Researcher: The target is a TrkA C-terminal domain-containing protein from Alkalibacterium.

Target sequence: MLQKKIHQIPKVFEGEVIEFEVSVEPDSDLDGMMARYLRLPYGSKLVKVRRHNNEFIPHQDTVFWSGDELFFTADSGFVSEVKKQLDKLN

Starting binder: PPFLLPGGQFVELDDPDDIAEFQRIEADFEAAVAGLPPNSPRFQALFDEYLDRVDALLDRADRRRQ

Modeller: All structures and effects on binding here are computed predictions, not measurements.

Researcher: What does F47I do to the starting binder?

Modeller: It is predicted to be harmful. Binder Phe47, in helix 2, rests against target Tyr42, and with isoleucine the binder has no reliable placement. A shorter, branched side chain may be a poor substitute for a flat ring there.

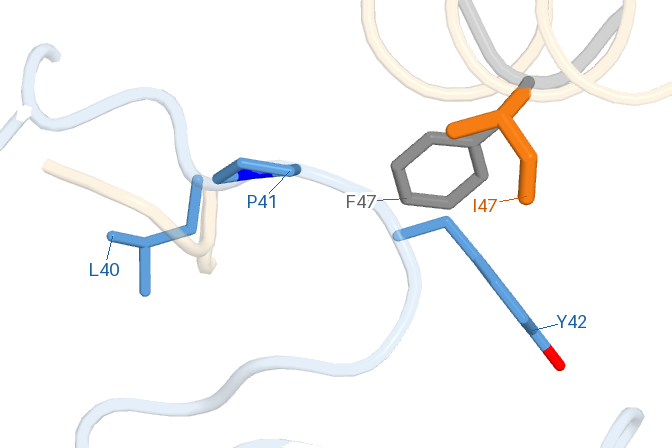
F47I laid onto the earlier pose near target Leu40, Pro41 and Tyr42, with the old side chain gray, the new one orange and target residues blue. Only one of the repeated predictions is pictured each time, with dashes for its possible hydrogen bonds; the text goes by what most predictions agree on, which may be fewer bonds.

Researcher: And D52E, in the same helix?

Modeller: This too is predicted to be harmful. Binder Asp52 forms a salt bridge with target Arg39, while the variant's position is uncertain. Glutamate keeps the charge, so its extra length may be the problem.

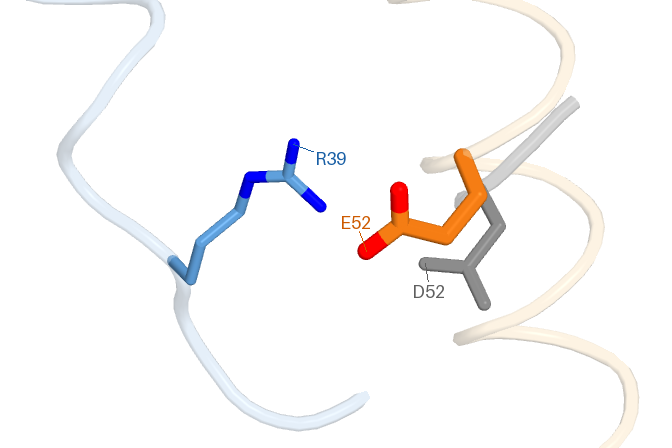
D52E beside target Arg39.

Researcher: What about F10L+D48E?

Modeller: The pair is predicted to be helpful and becomes the current lead. In binder strand 2, Leu10 keeps phenylalanine's contacts with target Ile57 and His59, and the backbone hydrogen bonds to target Pro58 and Gln60. In helix 2, Asp48 only grazes target Arg39, whereas the longer Glu48 makes a salt bridge. That could explain the gain, though neither change is tested alone.

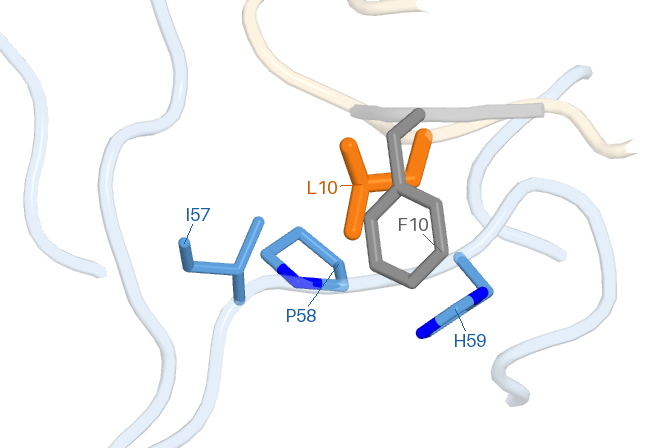
F10L with target Ile57, Pro58 and His59.

Researcher: How does E30F fare on that design?

Modeller: The prediction is that it is very harmful. Binder Glu30, in helix 1, only brushes target His7, yet the variant has no dependable pose. So faint a contact doesn't explain so large a loss.

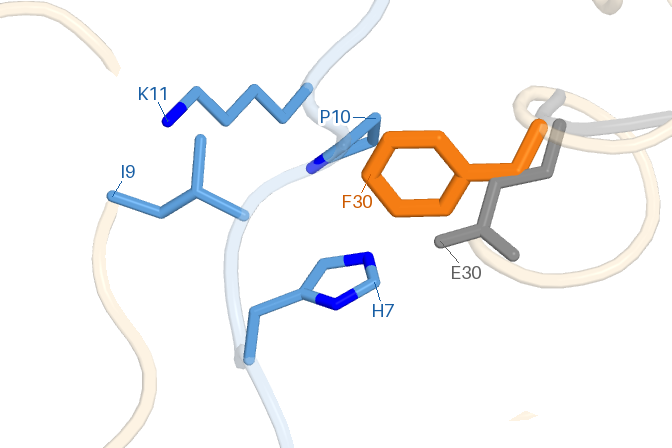
E30F laid onto the earlier pose, near target His7, Ile9, Pro10 and Lys11.

Researcher: What happens with F3H+P38A+L58Q?

Modeller: Together they are predicted to be harmful. In the current lead, Phe3 in strand 1 has no steady partner, loop residue Pro38 touches target Val12, and Leu58 in helix 2 lies against target Arg36 and Gln60. Lost nonpolar contact may matter, but the variant cannot be placed reliably and no single change can be blamed.

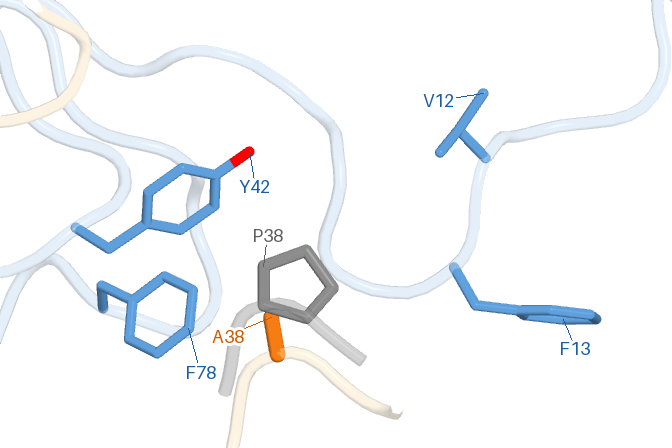
P38A near target Val12, Phe13, Tyr42 and Phe78.

Researcher: And F47Y?

Modeller: Tyrosine is predicted to be helpful and is carried forward. Binder Phe47 touches target Pro41 and Tyr42; Tyr47 keeps the Tyr42 contact, and binder Gln9 gains one with target Ala35. Taken with F47I, this suggests the position suits an aromatic ring, although no new hydrogen bond accounts for the hydroxyl's benefit.

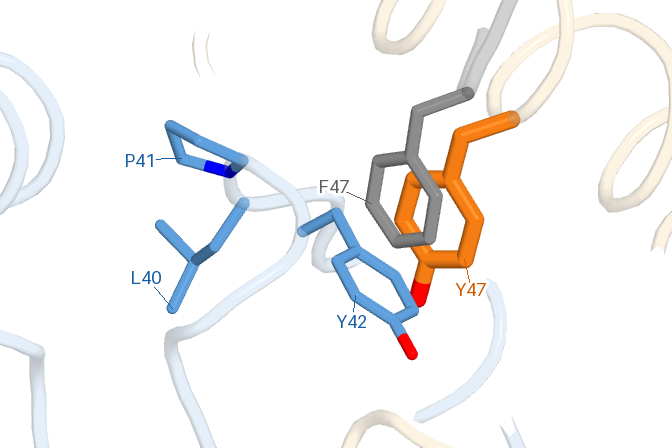
F47Y with target Leu40, Pro41 and Tyr42.

Researcher: What does Q9I do in strand 2?

Modeller: It is predicted to be helpful, and joins the current lead. Binder Gln9 touches target Ala35 and hydrogen-bonds to its backbone. Ile9 gives up that bond but nestles among target Ala35, Arg36 and Pro58, so nonpolar packing seems more valuable here. Binder Glu12 also gains a backbone hydrogen bond to target Gln60, and binder Glu30 meets target Pro10.

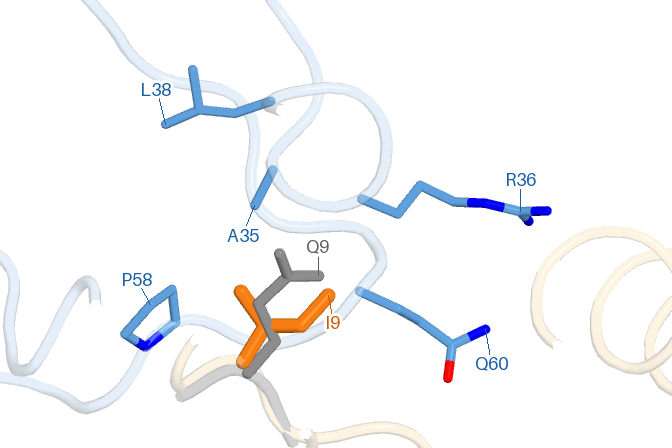
Q9I among target Ala35, Arg36, Leu38, Pro58 and Gln60.

Researcher: How about F3Y?

Modeller: That is predicted to be harmless, but brings no gain and is not kept. Neither ring contacts the target steadily. Binder Leu4, Pro6 and Glu30 lose contacts with target Ile6, Ile9 and Pro10, respectively, at no evident cost.

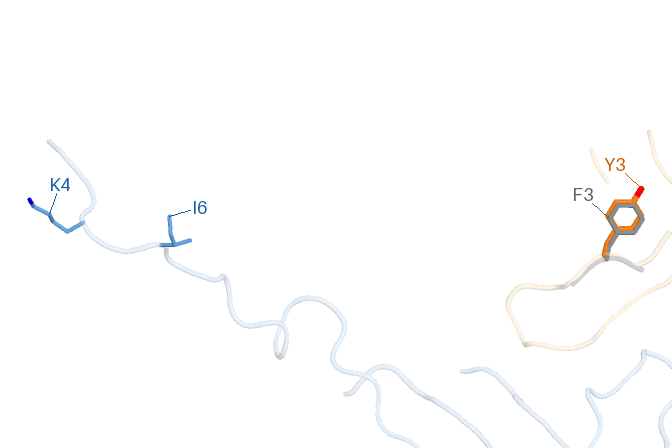
F3Y near target Lys4 and Ile6.

Researcher: What comes of L4E+L10P+E48Q?

Modeller: This variant is predicted to be very harmful, and its pose shifts. Binder Glu4 loses leucine's contact with target Ile6. Binder Pro10, lacking an amide hydrogen to donate, loses the backbone bond to target Pro58. Neutral Gln48 reduces the salt bridge with target Arg39 to a hydrogen bond. Any of these could contribute.

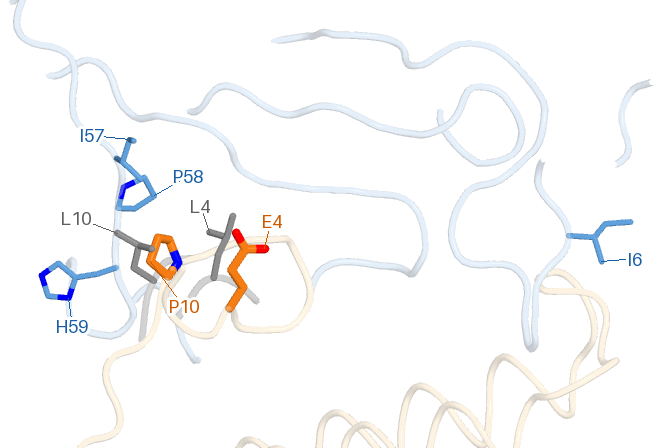
L10P and L4E with target Ile6, Ile57, Pro58 and His59.

Researcher: And E12N+L58A?

Modeller: A strongly harmful effect is predicted. In binder strand 2, Asn12 loses the backbone hydrogen bond to target Gln60. Ala58 scarcely reaches target Arg36 and Gln60, which leucine covers. Both changes withdraw contact from the same patch, which may explain the loss.

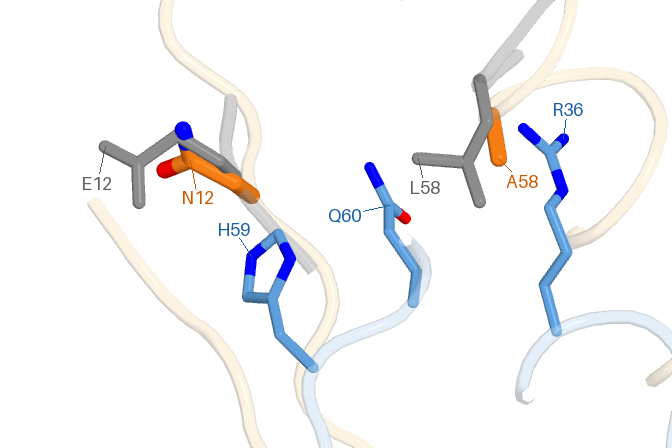
L58A and E12N near target Arg36, His59 and Gln60.

Researcher: What about F3N+E48R?

Modeller: These are also predicted to be very harmful. Binder Arg48 loses glutamate's salt bridge with target Arg39 and finds no steady partner. The pose shifts, and binder position 3, previously free, now meets Arg39. Repulsion between the arginines is plausible, but its effect cannot be separated from that of F3N.

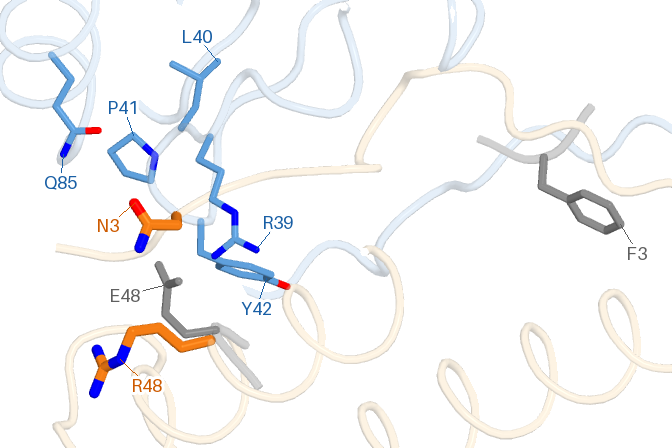
F3N and E48R, with the old binder laid onto the new pose, near target Arg39, Leu40, Pro41, Tyr42 and Gln85.

Researcher: How does L4I+F29Y compare with the current lead?

Modeller: Although chemically conservative, it is predicted to be very harmful. Binder Ile4 loses leucine's contact with target Ile6, and Tyr29 in helix 1 only skims target Tyr42, where phenylalanine sits snugly. Binder Pro6 also leaves Tyr42. The altered branching, the added hydroxyl or both may disturb the fit.

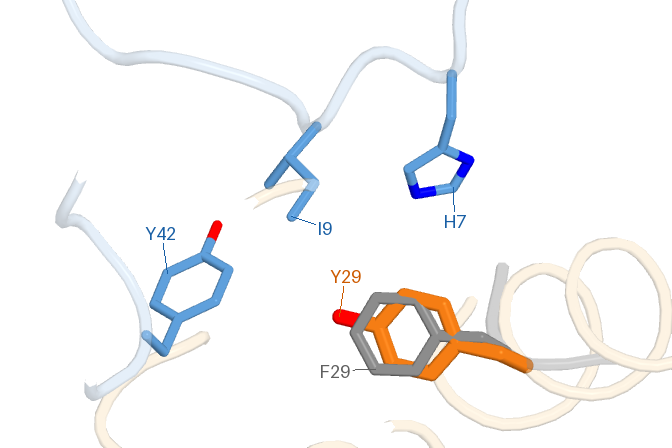
F29Y with target His7, Ile9 and Tyr42.

Researcher: What does E48Y+D55N+L58D do along helix 2?

Modeller: It is predicted to be helpful, and all three enter the current lead. Binder Tyr48 trades the salt bridge with target Arg39 for a backbone hydrogen bond to it and packing against Arg39 and Leu40. Asn55 gives up aspartate's salt bridges with target Arg36 and Arg39, keeps the backbone bond to Arg36 and hydrogen-bonds to target Gln60. Asp58 replaces leucine's packing against Arg36 with a salt bridge, while still touching Gln60. The acid in effect moves along the helix, so the changes may compensate for one another.

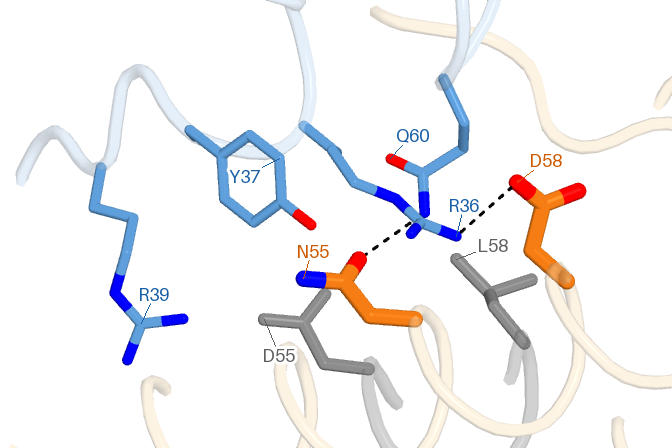
D55N and L58D with target Arg36, Tyr37, Arg39 and Gln60.

Researcher: And L4Q+D58L?

Modeller: The pair is predicted to be harmless but no improvement, so the current lead stays. Binder Gln4 loses the backbone hydrogen bond to target Gln3 and only brushes target Ile6 and Ile57. Leu58 swaps the salt bridge for packing against target Arg36 and Gln60. Either way of engaging Arg36 may serve, unless the two changes offset each other.

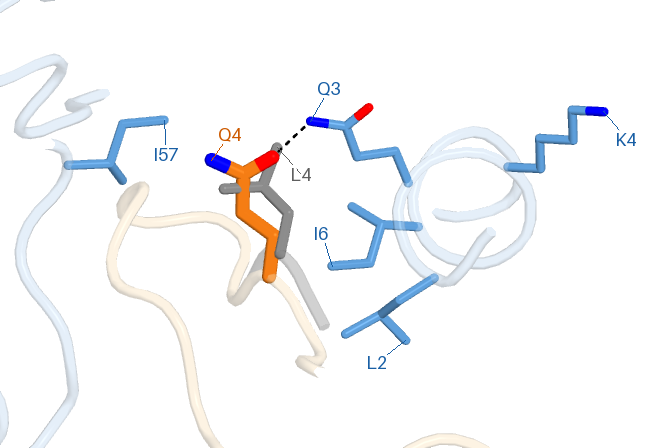
L4Q near target Leu2, Gln3, Lys4, Ile6 and Ile57.

Researcher: What is the result of F3Q+F43L?

Modeller: It is predicted to be very harmful, with a shifted pose. In the current lead, Phe3 now lies against target Gln3 and Lys5, contacts that glutamine loses. Binder Phe43, in helix 2, spans target Pro10 and Tyr42, while leucine reaches only Tyr42. One or both rings may help hold the binder's orientation.

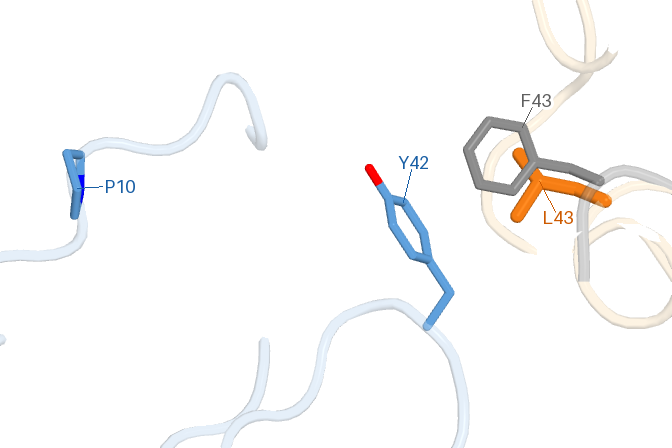
F43L beside target Pro10 and Tyr42.

Researcher: How about L10T+D58S?

Modeller: A harmful effect is predicted. Binder Thr10 keeps the backbone bonds to target Pro58 and Gln60, but touches target Leu2 instead of Ile57 and His59. Ser58 hydrogen-bonds to target Arg36 and Gln60 without aspartate's salt bridge. Poorer packing and the missing charge could both matter.

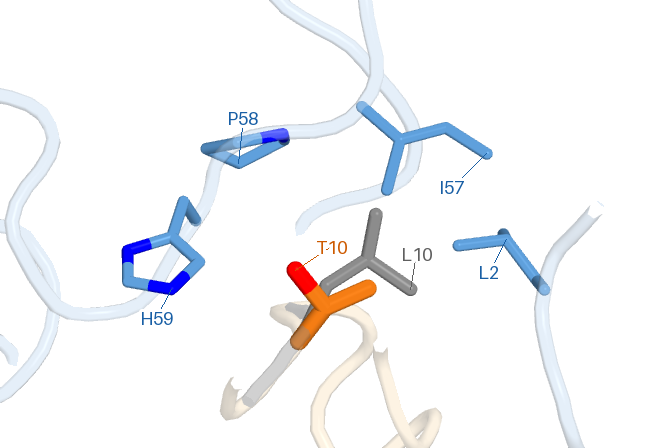
L10T with target Leu2, Ile57, Pro58 and His59.

Researcher: What does Q23H do in helix 1?

Modeller: It is predicted to be neutral and is not kept. Binder Gln23 only grazes target Lys5, and histidine has no steady contact, so there seems little to lose.

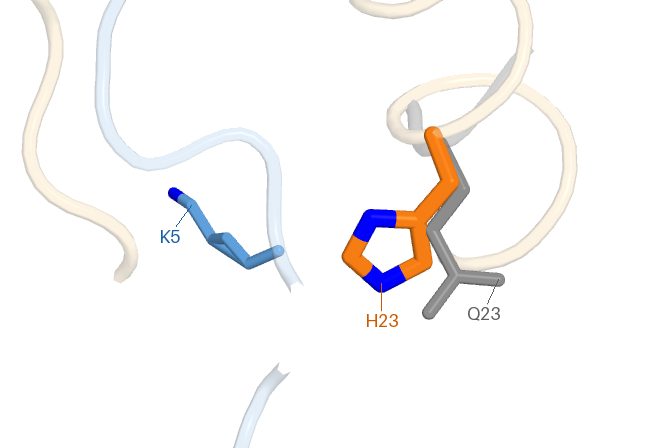
Q23H near target Lys5.

Researcher: And D59E in helix 2?

Modeller: That change is predicted to be harmful. Binder Asp59 has a salt bridge with target Arg36, whereas Glu59 hydrogen-bonds to target Tyr37. Binder Asp62 picks up a bridge to Arg36, apparently without making up the difference. As at position 52, reach seems to matter as well as charge.

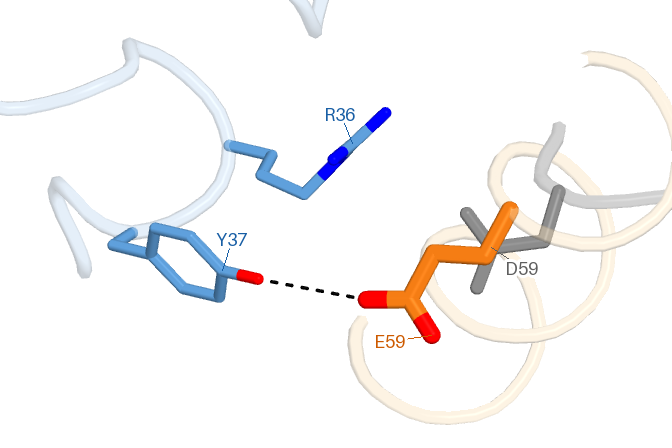
D59E with target Arg36 and Tyr37.

Researcher: Which design comes out best overall?

Modeller: The one carrying Q9I+F10L+F47Y+D48Y+D55N+L58D relative to the start. It is predicted to bind far better than the starting binder, with a confidently modelled interface.

Final sequence: PPFLLPGGILVELDDPDDIAEFQRIEADFEAAVAGLPPNSPRFQALYYEYLDRVNALDDRADRRRQ

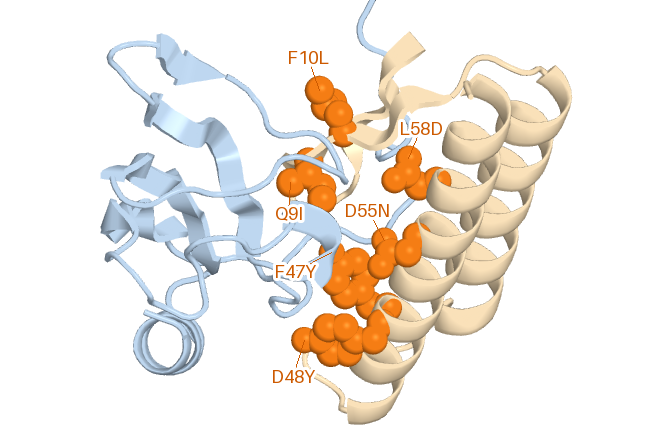
The final complex, with the target pale blue, the binder pale orange and side chains that differ from the start as orange spheres.

Researcher: What does this target want from a binder?

Modeller: The predictions favor a binder strand whose backbone pairs with target Pro58 and Gln60, carrying nonpolar side chains: isoleucine at 9 against target Ala35, Leu46 and Pro58, and leucine at 10 against target Ile57 and His59. Binder Gly7 adds a backbone bond to target Leu46.

Around target Pro10, Pro41 and Tyr42, they favor aromatic rings, supplied by binder Phe43 and Tyr47. Target Arg39 and Arg36 suit short acids, binder Asp52 and Asp59 respectively. Not every neighbour needs a charge: binder Tyr48, Asn55 and Asp58 are favored as a set, and leucine also appears workable at 58.

The predictions argue against lengthening binder Asp52 or Asp59, isoleucine at 47 and phenylalanine at 30. With less certainty, because the changes come in combinations, they also disfavor proline or threonine at 10, arginine at 48, alanine or serine at 58, removing the rings at 3 and 43, and L4I+F29Y.